Designing a nanobody against a RelE/ParE family toxin

The target was a type II toxin-antitoxin system RelE/ParE family toxin from Micromonosporaceae, possibly a single domain of it: MTKEWQFYEAPGGGSPVQKAIGKYQLTTAELARLYVVMNRVAEGRTRPGDVKALRDGVLEVRVRIGSRNFRLAYAELDGGLVLLGLHFFHKQRQVEDRHIDTAADRLKDWLSRHGA

The starting binder was a 117-residue nanobody (VHH): QVQLQESGGGLVQPGGSLRLSCAASGFTSRFIFLRWYRQAPGEEREFVAFIDRFGVSANYADSVKGRFTISRDNGKNTLYLQMNSLKPEDTAVYFCVAEDPNERNSWGQGTQVTVSS

Predicted complex (target, then binder):
Amino acid sequence: MTKEWQFYEAPGGGSPVQKAIGKYQLTTAELARLYVVMNRVAEGRTRPGDVKALRDGVLEVRVRIGSRNFRLAYAELDGGLVLLGLHFFHKQRQVEDRHIDTAADRLKDWLSRHGA
Amino acid sequence: QVQLQESGGGLVQPGGSLRLSCAASGFTSRFIFLRWYRQAPGEEREFVAFIDRFGVSANYADSVKGRFTISRDNGKNTLYLQMNSLKPEDTAVYFCVAEDPNERNSWGQGTQVTVSS
Repeated sequence: MTKEWQFYEAPGGGSPVQKAIGKYQLTTAELARLYVVMNRVAEGRTRPGDVKALRDGVLEVRVRIGSRNFRLAYAELDGGLVLLGLHFFHKQRQVEDRHIDTAADRLKDWLSRHGA
Repeated sequence: QVQLQESGGGLVQPGGSLRLSCAASGFTSRFIFLRWYRQAPGEEREFVAFIDRFGVSANYADSVKGRFTISRDNGKNTLYLQMNSLKPEDTAVYFCVAEDPNERNSWGQGTQVTVSS
């Protein structure tokens, strides 16, 4: 069973995850590594270290690309069939609560607007 | 398995414009790279343009920079190539390619573009 990735959109129509990916100027090789892990998650083929549950219904995809550790915060919706991408960031030392809070706030906003 | 179908090719005069489309079907929730390639008779396939799934970066062959624009419509699962200021040298069969980091690439059947008086 393959889950579907969707991405949070701000009320004004912007996509914070897409903007964040653009800001980090990932190369094609770096994007390919991100794609590999996201595809594994959607296909139920996660490996140790691919994902971690956090708090407030937020999980994270974990990807190391060269010396940089990236995180894609997401939530499982629609009985686990939808993976909603919420926040993409570079982890420097440990995941700061600010990043988890950002993801949690976006999830709350999404659910308030999409009839959950 | 992604299935790709190109359309929008045709005959056009030098300086004219065409818009190619590539419809992806079969399953497509996977994160893949989409590219345009072209092949003139008797020549090897040549890279034309690339866009990532997120639409945040686009790359072009030097021969088409400033004249061609790649874009995608995620709602329709469609890749586009806007070709302006067309030259006879752009005459080729244009292919849409889905490059999957986990699996083999998928190619469309191609659409002919002919630039000629």

The site lay toward the toxin's N-terminus. Its helices contributed Q18, I21, G22, T28, L31, A32, Y35, V36, M38, N39 and E43, with W5 and F7 from a strand and T2, L26 and T27 from loops. Every structure and binding outcome here was computed, with no measured affinity behind it. Numbering runs sequentially along each chain and follows no antibody scheme. Each variant was built on, and compared with, the best design so far, called the template. The first template was the starting nanobody, which could not be placed reliably on the toxin.

1. With F31Y/N102F, binding was expected to decrease relative to the template. The changes added a hydroxyl to an aromatic ring in CDR1 and replaced a small amide in CDR3 with a phenyl group. Neither the starting design nor the variant settled into a credible complex, so there were no contacts to explain the difference. The template stayed as it was.

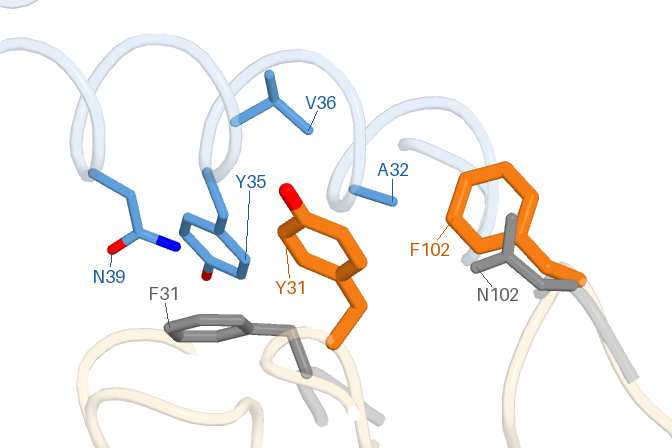
F31Y/N102F near target A32, Y35, V36 and N39, with the old binder laid onto the new pose, old side chains in gray, new ones in orange and target residues in blue. Throughout, dashed lines are the polar contacts of just the one model drawn; a bond that most other predictions lack is treated as absent in the text.

2. After F31Y/S57K, the predicted affinity was much higher. A well-defined complex now appeared, in which the new K57 of CDR2 lay against target T27 and L31, while binder Y31 only grazed target N39. Lysine has a long aliphatic stem that can cover nonpolar surface beyond the reach of serine, which may have helped. Neither change was tested alone, however, so the gain belonged to the pair. Both were carried forward.

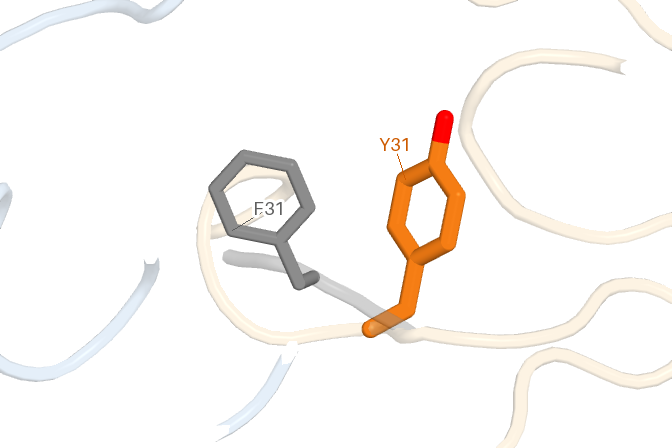
F31Y with the old binder laid onto the new pose, and no target residue near enough to be drawn.

3. The modelled effect of N59W on binding was a large reduction. N59 of CDR2 had sat at the edge of the interface, just brushing target T28, and with tryptophan there the complex was no longer well defined. The position may have lacked room for an indole, although so marginal a contact offered little evidence. Asparagine was retained.

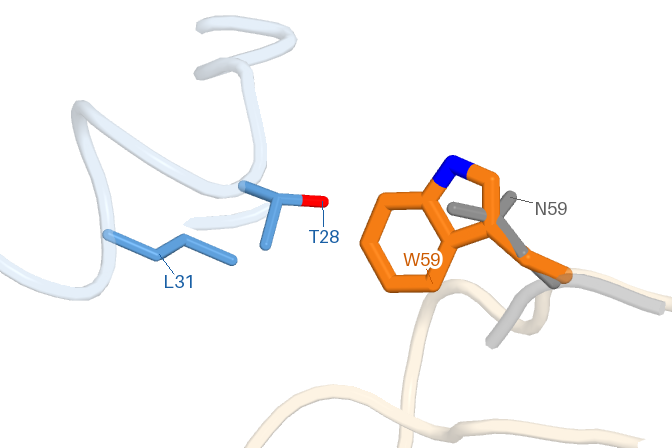
N59W beside target T28 and L31, with the variant laid onto the earlier design's pose.

4. G55S in CDR2 strengthened predicted binding. Glycine had hydrogen bonded to target Q18 through its backbone, and serine kept that bond. The one addition came two residues along, where binder K57 gained contact with target T28. Serine allows fewer backbone conformations than glycine and may have steadied the loop, but its own contacts did not account for the gain. This variant became the template.

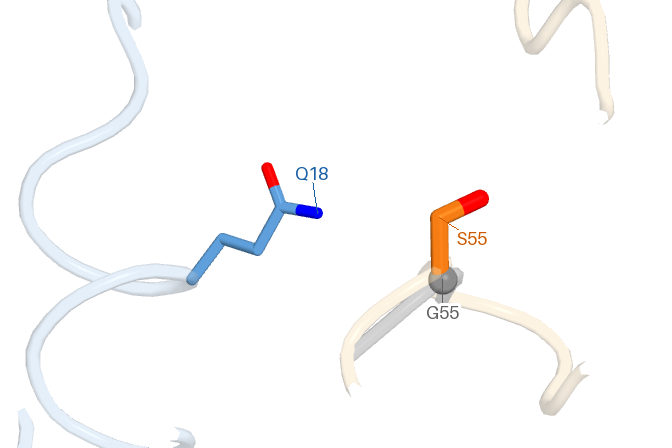
G55S next to target Q18.

5. With F54M, binding was expected to stay about level. F54 of CDR2 had nestled among target W5, F7, Y35 and M38, with its backbone hydrogen bonded to Q18. Methionine kept that bond and the contacts with F7 and Y35, exchanging W5 and M38 for Q18 and I21, while binder R53 settled against target Y35. A long, flexible, nonpolar side chain could apparently fill this hydrophobic patch about as well as a ring. The template kept F54.

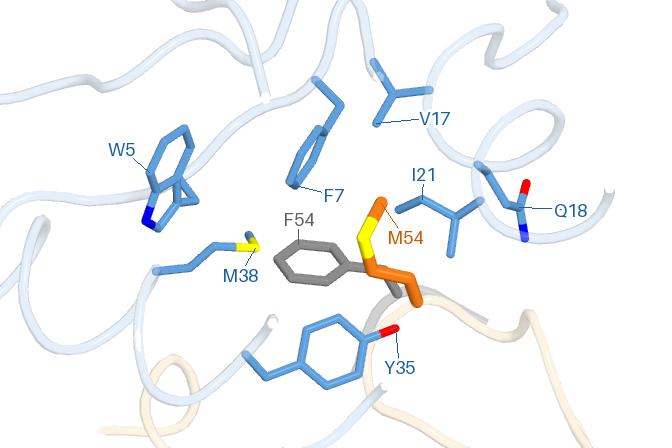
F54M among target W5, F7, Q18, I21, Y35 and M38.

6. After D52L, the computed affinity was far lower. D52 of CDR2 had rested against target L31 and Y35 and formed a hydrogen bond with Y35. Leucine is similar in shape and might seem suited to those neighbours, but its side chain cannot hydrogen bond, and the variant had no dependable binding mode. The likely inference was that this spot needed a polar partner for the tyrosine. The change was dropped.

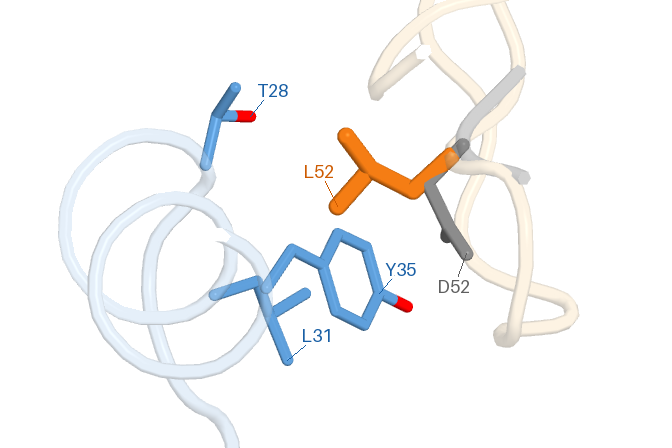
D52L with target T28, L31 and Y35.

7. The predicted effect of R53N/V56T was a large reduction in binding. In the template's CDR2, R53 had made only glancing contact with target W5, Y35 and N39, and V56 had leaned on target I21. The variant could not be docked with any certainty. Asparagine removed reach and charge, while threonine put a hydroxyl in place of a methyl near an aliphatic target residue. Either could have been responsible, and neither was kept.

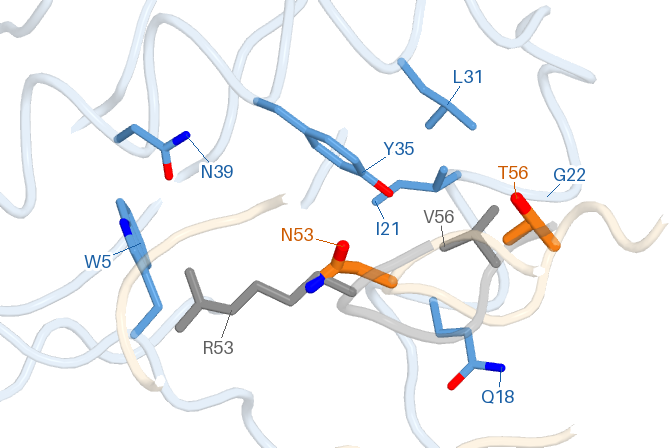
R53N/V56T near target W5, Q18, I21, Y35 and N39.

8. F50S/K57Q in CDR2 left predicted binding essentially as it was. Serine gave up the contact that F50 had made with target T28, and binder F33 lost its contact with target A32. Where K57 had lain along target T27 and T28, glutamine hydrogen bonded to T28 and to the backbone of L26, and touched L31. The new polar bonds may have offset the lost packing, though the two changes were not separated. At least in this combination, neither the ring at 50 nor the charge at 57 was essential. The template was unchanged.

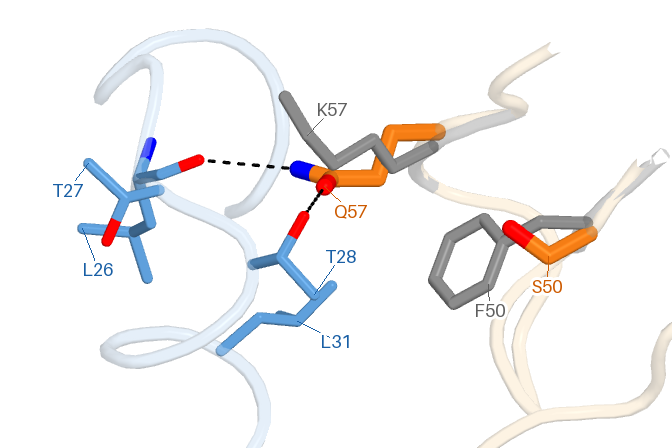
F50S/K57Q alongside target L26, T27, T28 and L31.

9. With R30L in CDR1, binding was expected to remain about the same. R30 had formed a salt bridge with target E43 and a backbone hydrogen bond to target N39. Leucine lost the salt bridge, kept the backbone bond and made van der Waals contact with both residues. The ion pair therefore seemed to be worth no more than the packing that replaced it, as is common when charges are exposed to water. R30 stayed in the template.

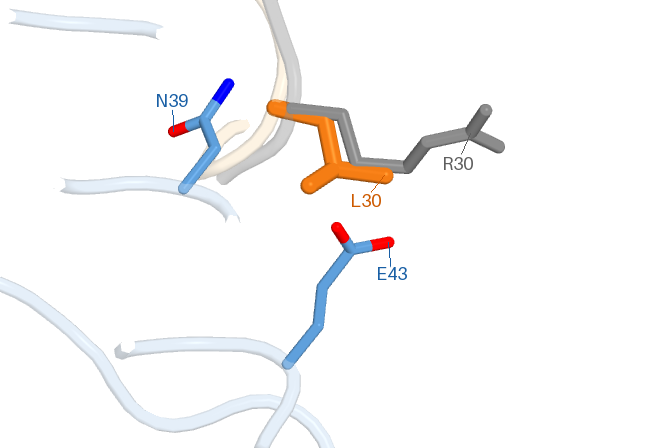
R30L facing target N39 and E43.

10. After F33W/V56L, the modelled affinity was much lower. F33 of CDR1 had covered target T28 and A32, and V56 of CDR2 had met target I21. Both replacements were hydrophobic but larger, and no convincing complex remained. Crowding at one or both positions was a plausible cause, but the pair could not show which. Both changes were discarded.

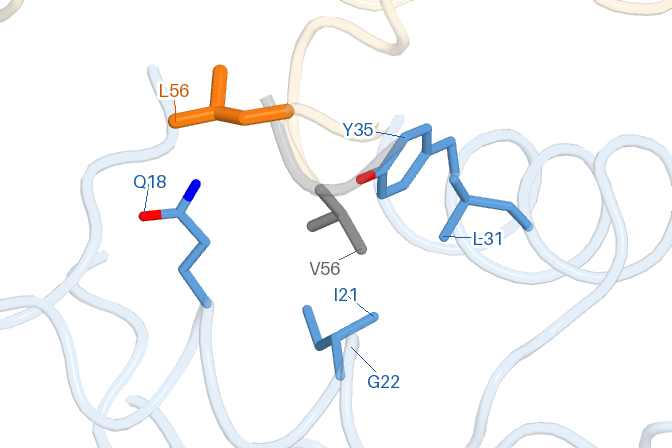
V56L near target Q18, I21, G22, L31 and Y35, with the variant laid onto the earlier design's pose.

11. The computed effect of S29L/F54K on binding was a large reduction. S29 of CDR1 had only skimmed target T2, K3 and N39, whereas F54 had occupied the patch formed by target W5, F7, Y35 and M38. The variant lacked a reliable placement. Burying a lysine charge among those side chains would be costly, making F54K the more obvious suspect, although a contribution from S29L could not be excluded. The template stood.

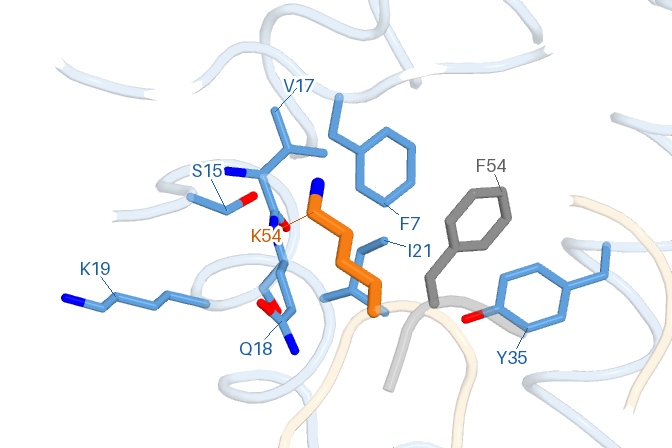
F54K near target F7, Q18, I21 and Y35, with the variant laid onto the earlier design's pose.

12. E103G in CDR3 strengthened predicted binding. Neither the glutamate nor the glycine made a persistent contact with the toxin. Nearby, binder P101 came to rest against target N39, while in CDR2 K57 lost its contact with target T28. The benefit was presumably indirect, perhaps through a freer CDR3 backbone, and the contacts did not clearly explain it. E103G was carried forward.

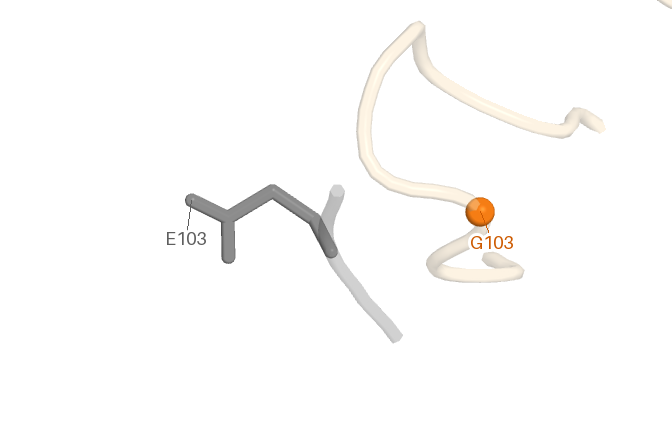
E103G with the old binder laid onto the new pose, and no target residue within drawing range.

13. With F33S, binding was expected to decrease sharply. The phenyl ring had lain over target T28 and A32, and serine held no lasting contact at all. Other contacts went too: binder I32 parted from target A32, F54 from W5, and P101 from N39. New contacts of binder R53 with target Y35 and binder V56 with target L31 did not compensate. Since this was a single change, it suggested that the ring both covered the helix and helped seat the surrounding loops. F33 was retained.

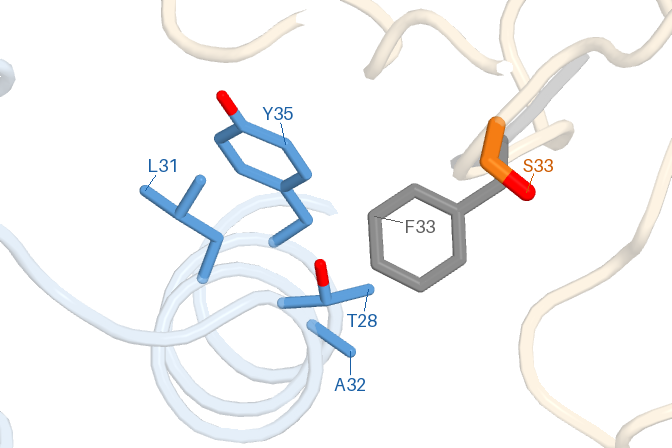
F33S opposite target T28, L31, A32 and Y35.

14. After F54I, the predicted affinity was lower. Isoleucine preserved the backbone hydrogen bond to target Q18 and the contacts with F7 and Y35, but did not reach W5 or M38. Binder R53 again moved against target Y35. Methionine had lost the same two contacts at no apparent cost, but it had also gained packing against Q18 and I21, which the shorter, β-branched isoleucine did not. Position 54 thus seemed to need reach as well as hydrophobicity, and phenylalanine stayed.

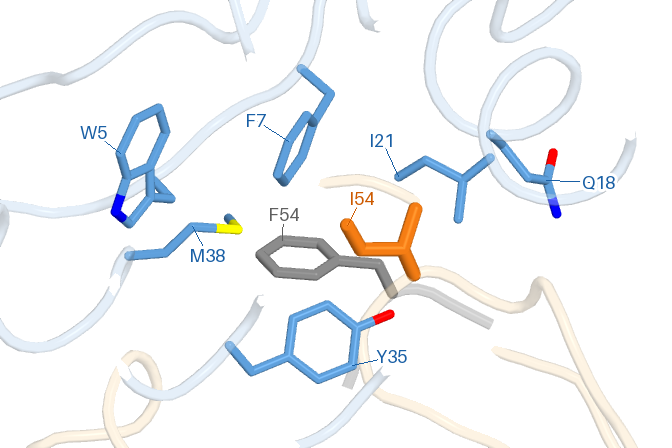
F54I among target W5, F7, Q18, I21, Y35 and M38.

15. The modelled effect of L34Y/P101G on binding was an improvement. Position 34 of CDR1 had no consistent contact with the target as either leucine or tyrosine. In CDR3, P101 had lain against target N39, whereas glycine only brushed V36. Meanwhile binder K57 gained a hydrogen bond to the backbone of target L26. The changes may have let the loops seat differently, but their own contacts did not explain the gain, and neither could be credited alone. Both entered the template.

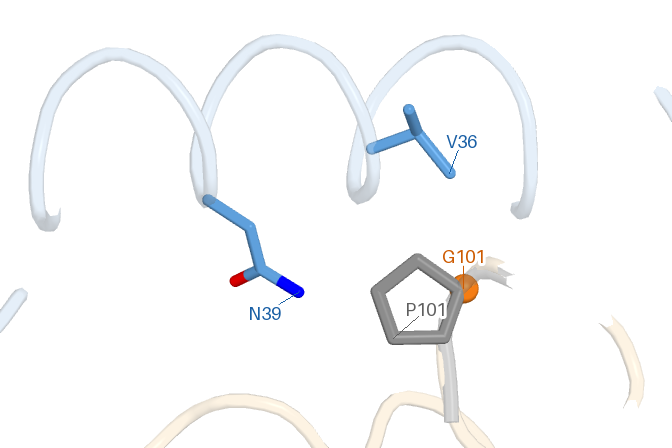
P101G near target V36 and N39.

16. D52I/F54L in CDR2 greatly weakened predicted binding. Isoleucine could not supply the hydrogen bond that D52 had made to target Y35, and leucine offered less surface than F54 to target W5, F7, Y35 and M38. No trustworthy complex was obtained. The result resembled that of D52L, so losing the aspartate may have been enough, and it said little about leucine at 54 on its own. Neither change was kept.

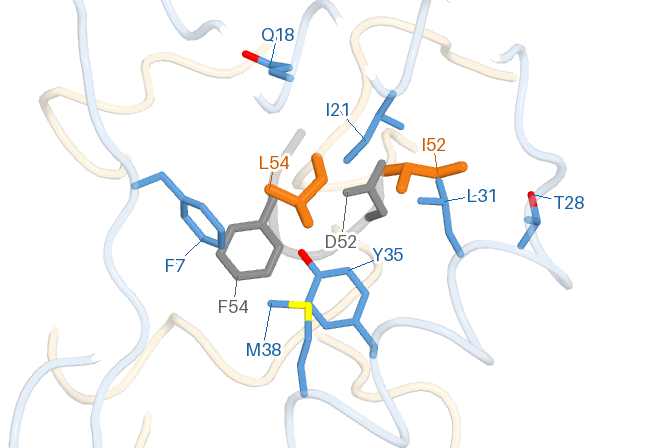
D52I/F54L near target F7, Q18, L31, Y35 and M38.

The best design overall was variant 15, which carried F31Y/L34Y/G55S/S57K/P101G/E103G. It had a confidently modelled interface and was predicted to bind far better than the start. Its sequence was: QVQLQESGGGLVQPGGSLRLSCAASGFTSRYIFYRWYRQAPGEEREFVAFIDRFSVKANYADSVKGRFTISRDNGKNTLYLQMNSLKPEDTAVYFCVAEDGNGRNSWGQGTQVTVSS

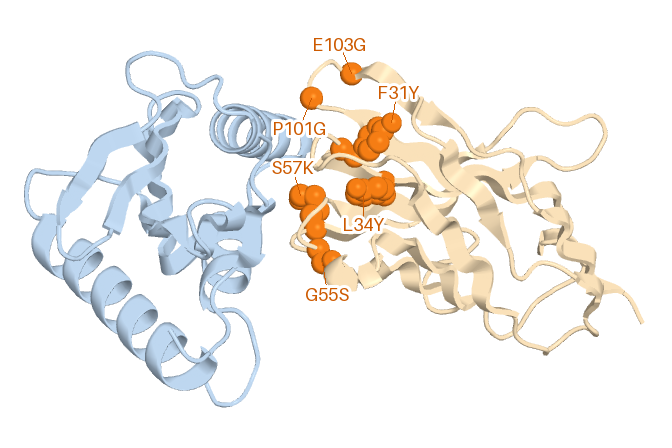
The whole final complex, with the target in pale blue, the binder in pale orange and the side chains that differ from the start as orange spheres.

The predictions favored a binder that used CDR1 and CDR2 to surround target Y35 and the neighbouring helical face. Three binder positions had the clearest support from single changes. Position 33 favored phenylalanine, which in the final model covered target T28, L31, A32 and Y35, with binder I32 alongside. Position 52 favored aspartate, hydrogen bonded to target Y35. Position 54 favored a long nonpolar side chain, either phenylalanine or methionine, in the patch around target F7 and Y35.

Around this core, the backbones of binder residues 54 and 55 bonded to target Q18, with serine preferred over glycine at 55. Binder V56 met target I21, F50 met T28, and both R53 and the backbone of R30 bonded to N39. A long side chain with a polar tip suited position 57, beside target L26, T27 and L31, while position 30 accepted leucine as readily as arginine. In CDR3, which contributed little direct contact, the models favored glycine at 103 and, in company with L34Y, at 101.

The predictions argued against serine at 33, an aliphatic residue at 52, isoleucine at 54 and tryptophan at 59. They also cautioned against lysine at 54, tryptophan at 33, asparagine at 53, leucine at 29, and threonine or leucine at 56, although each of these was seen only alongside a second change.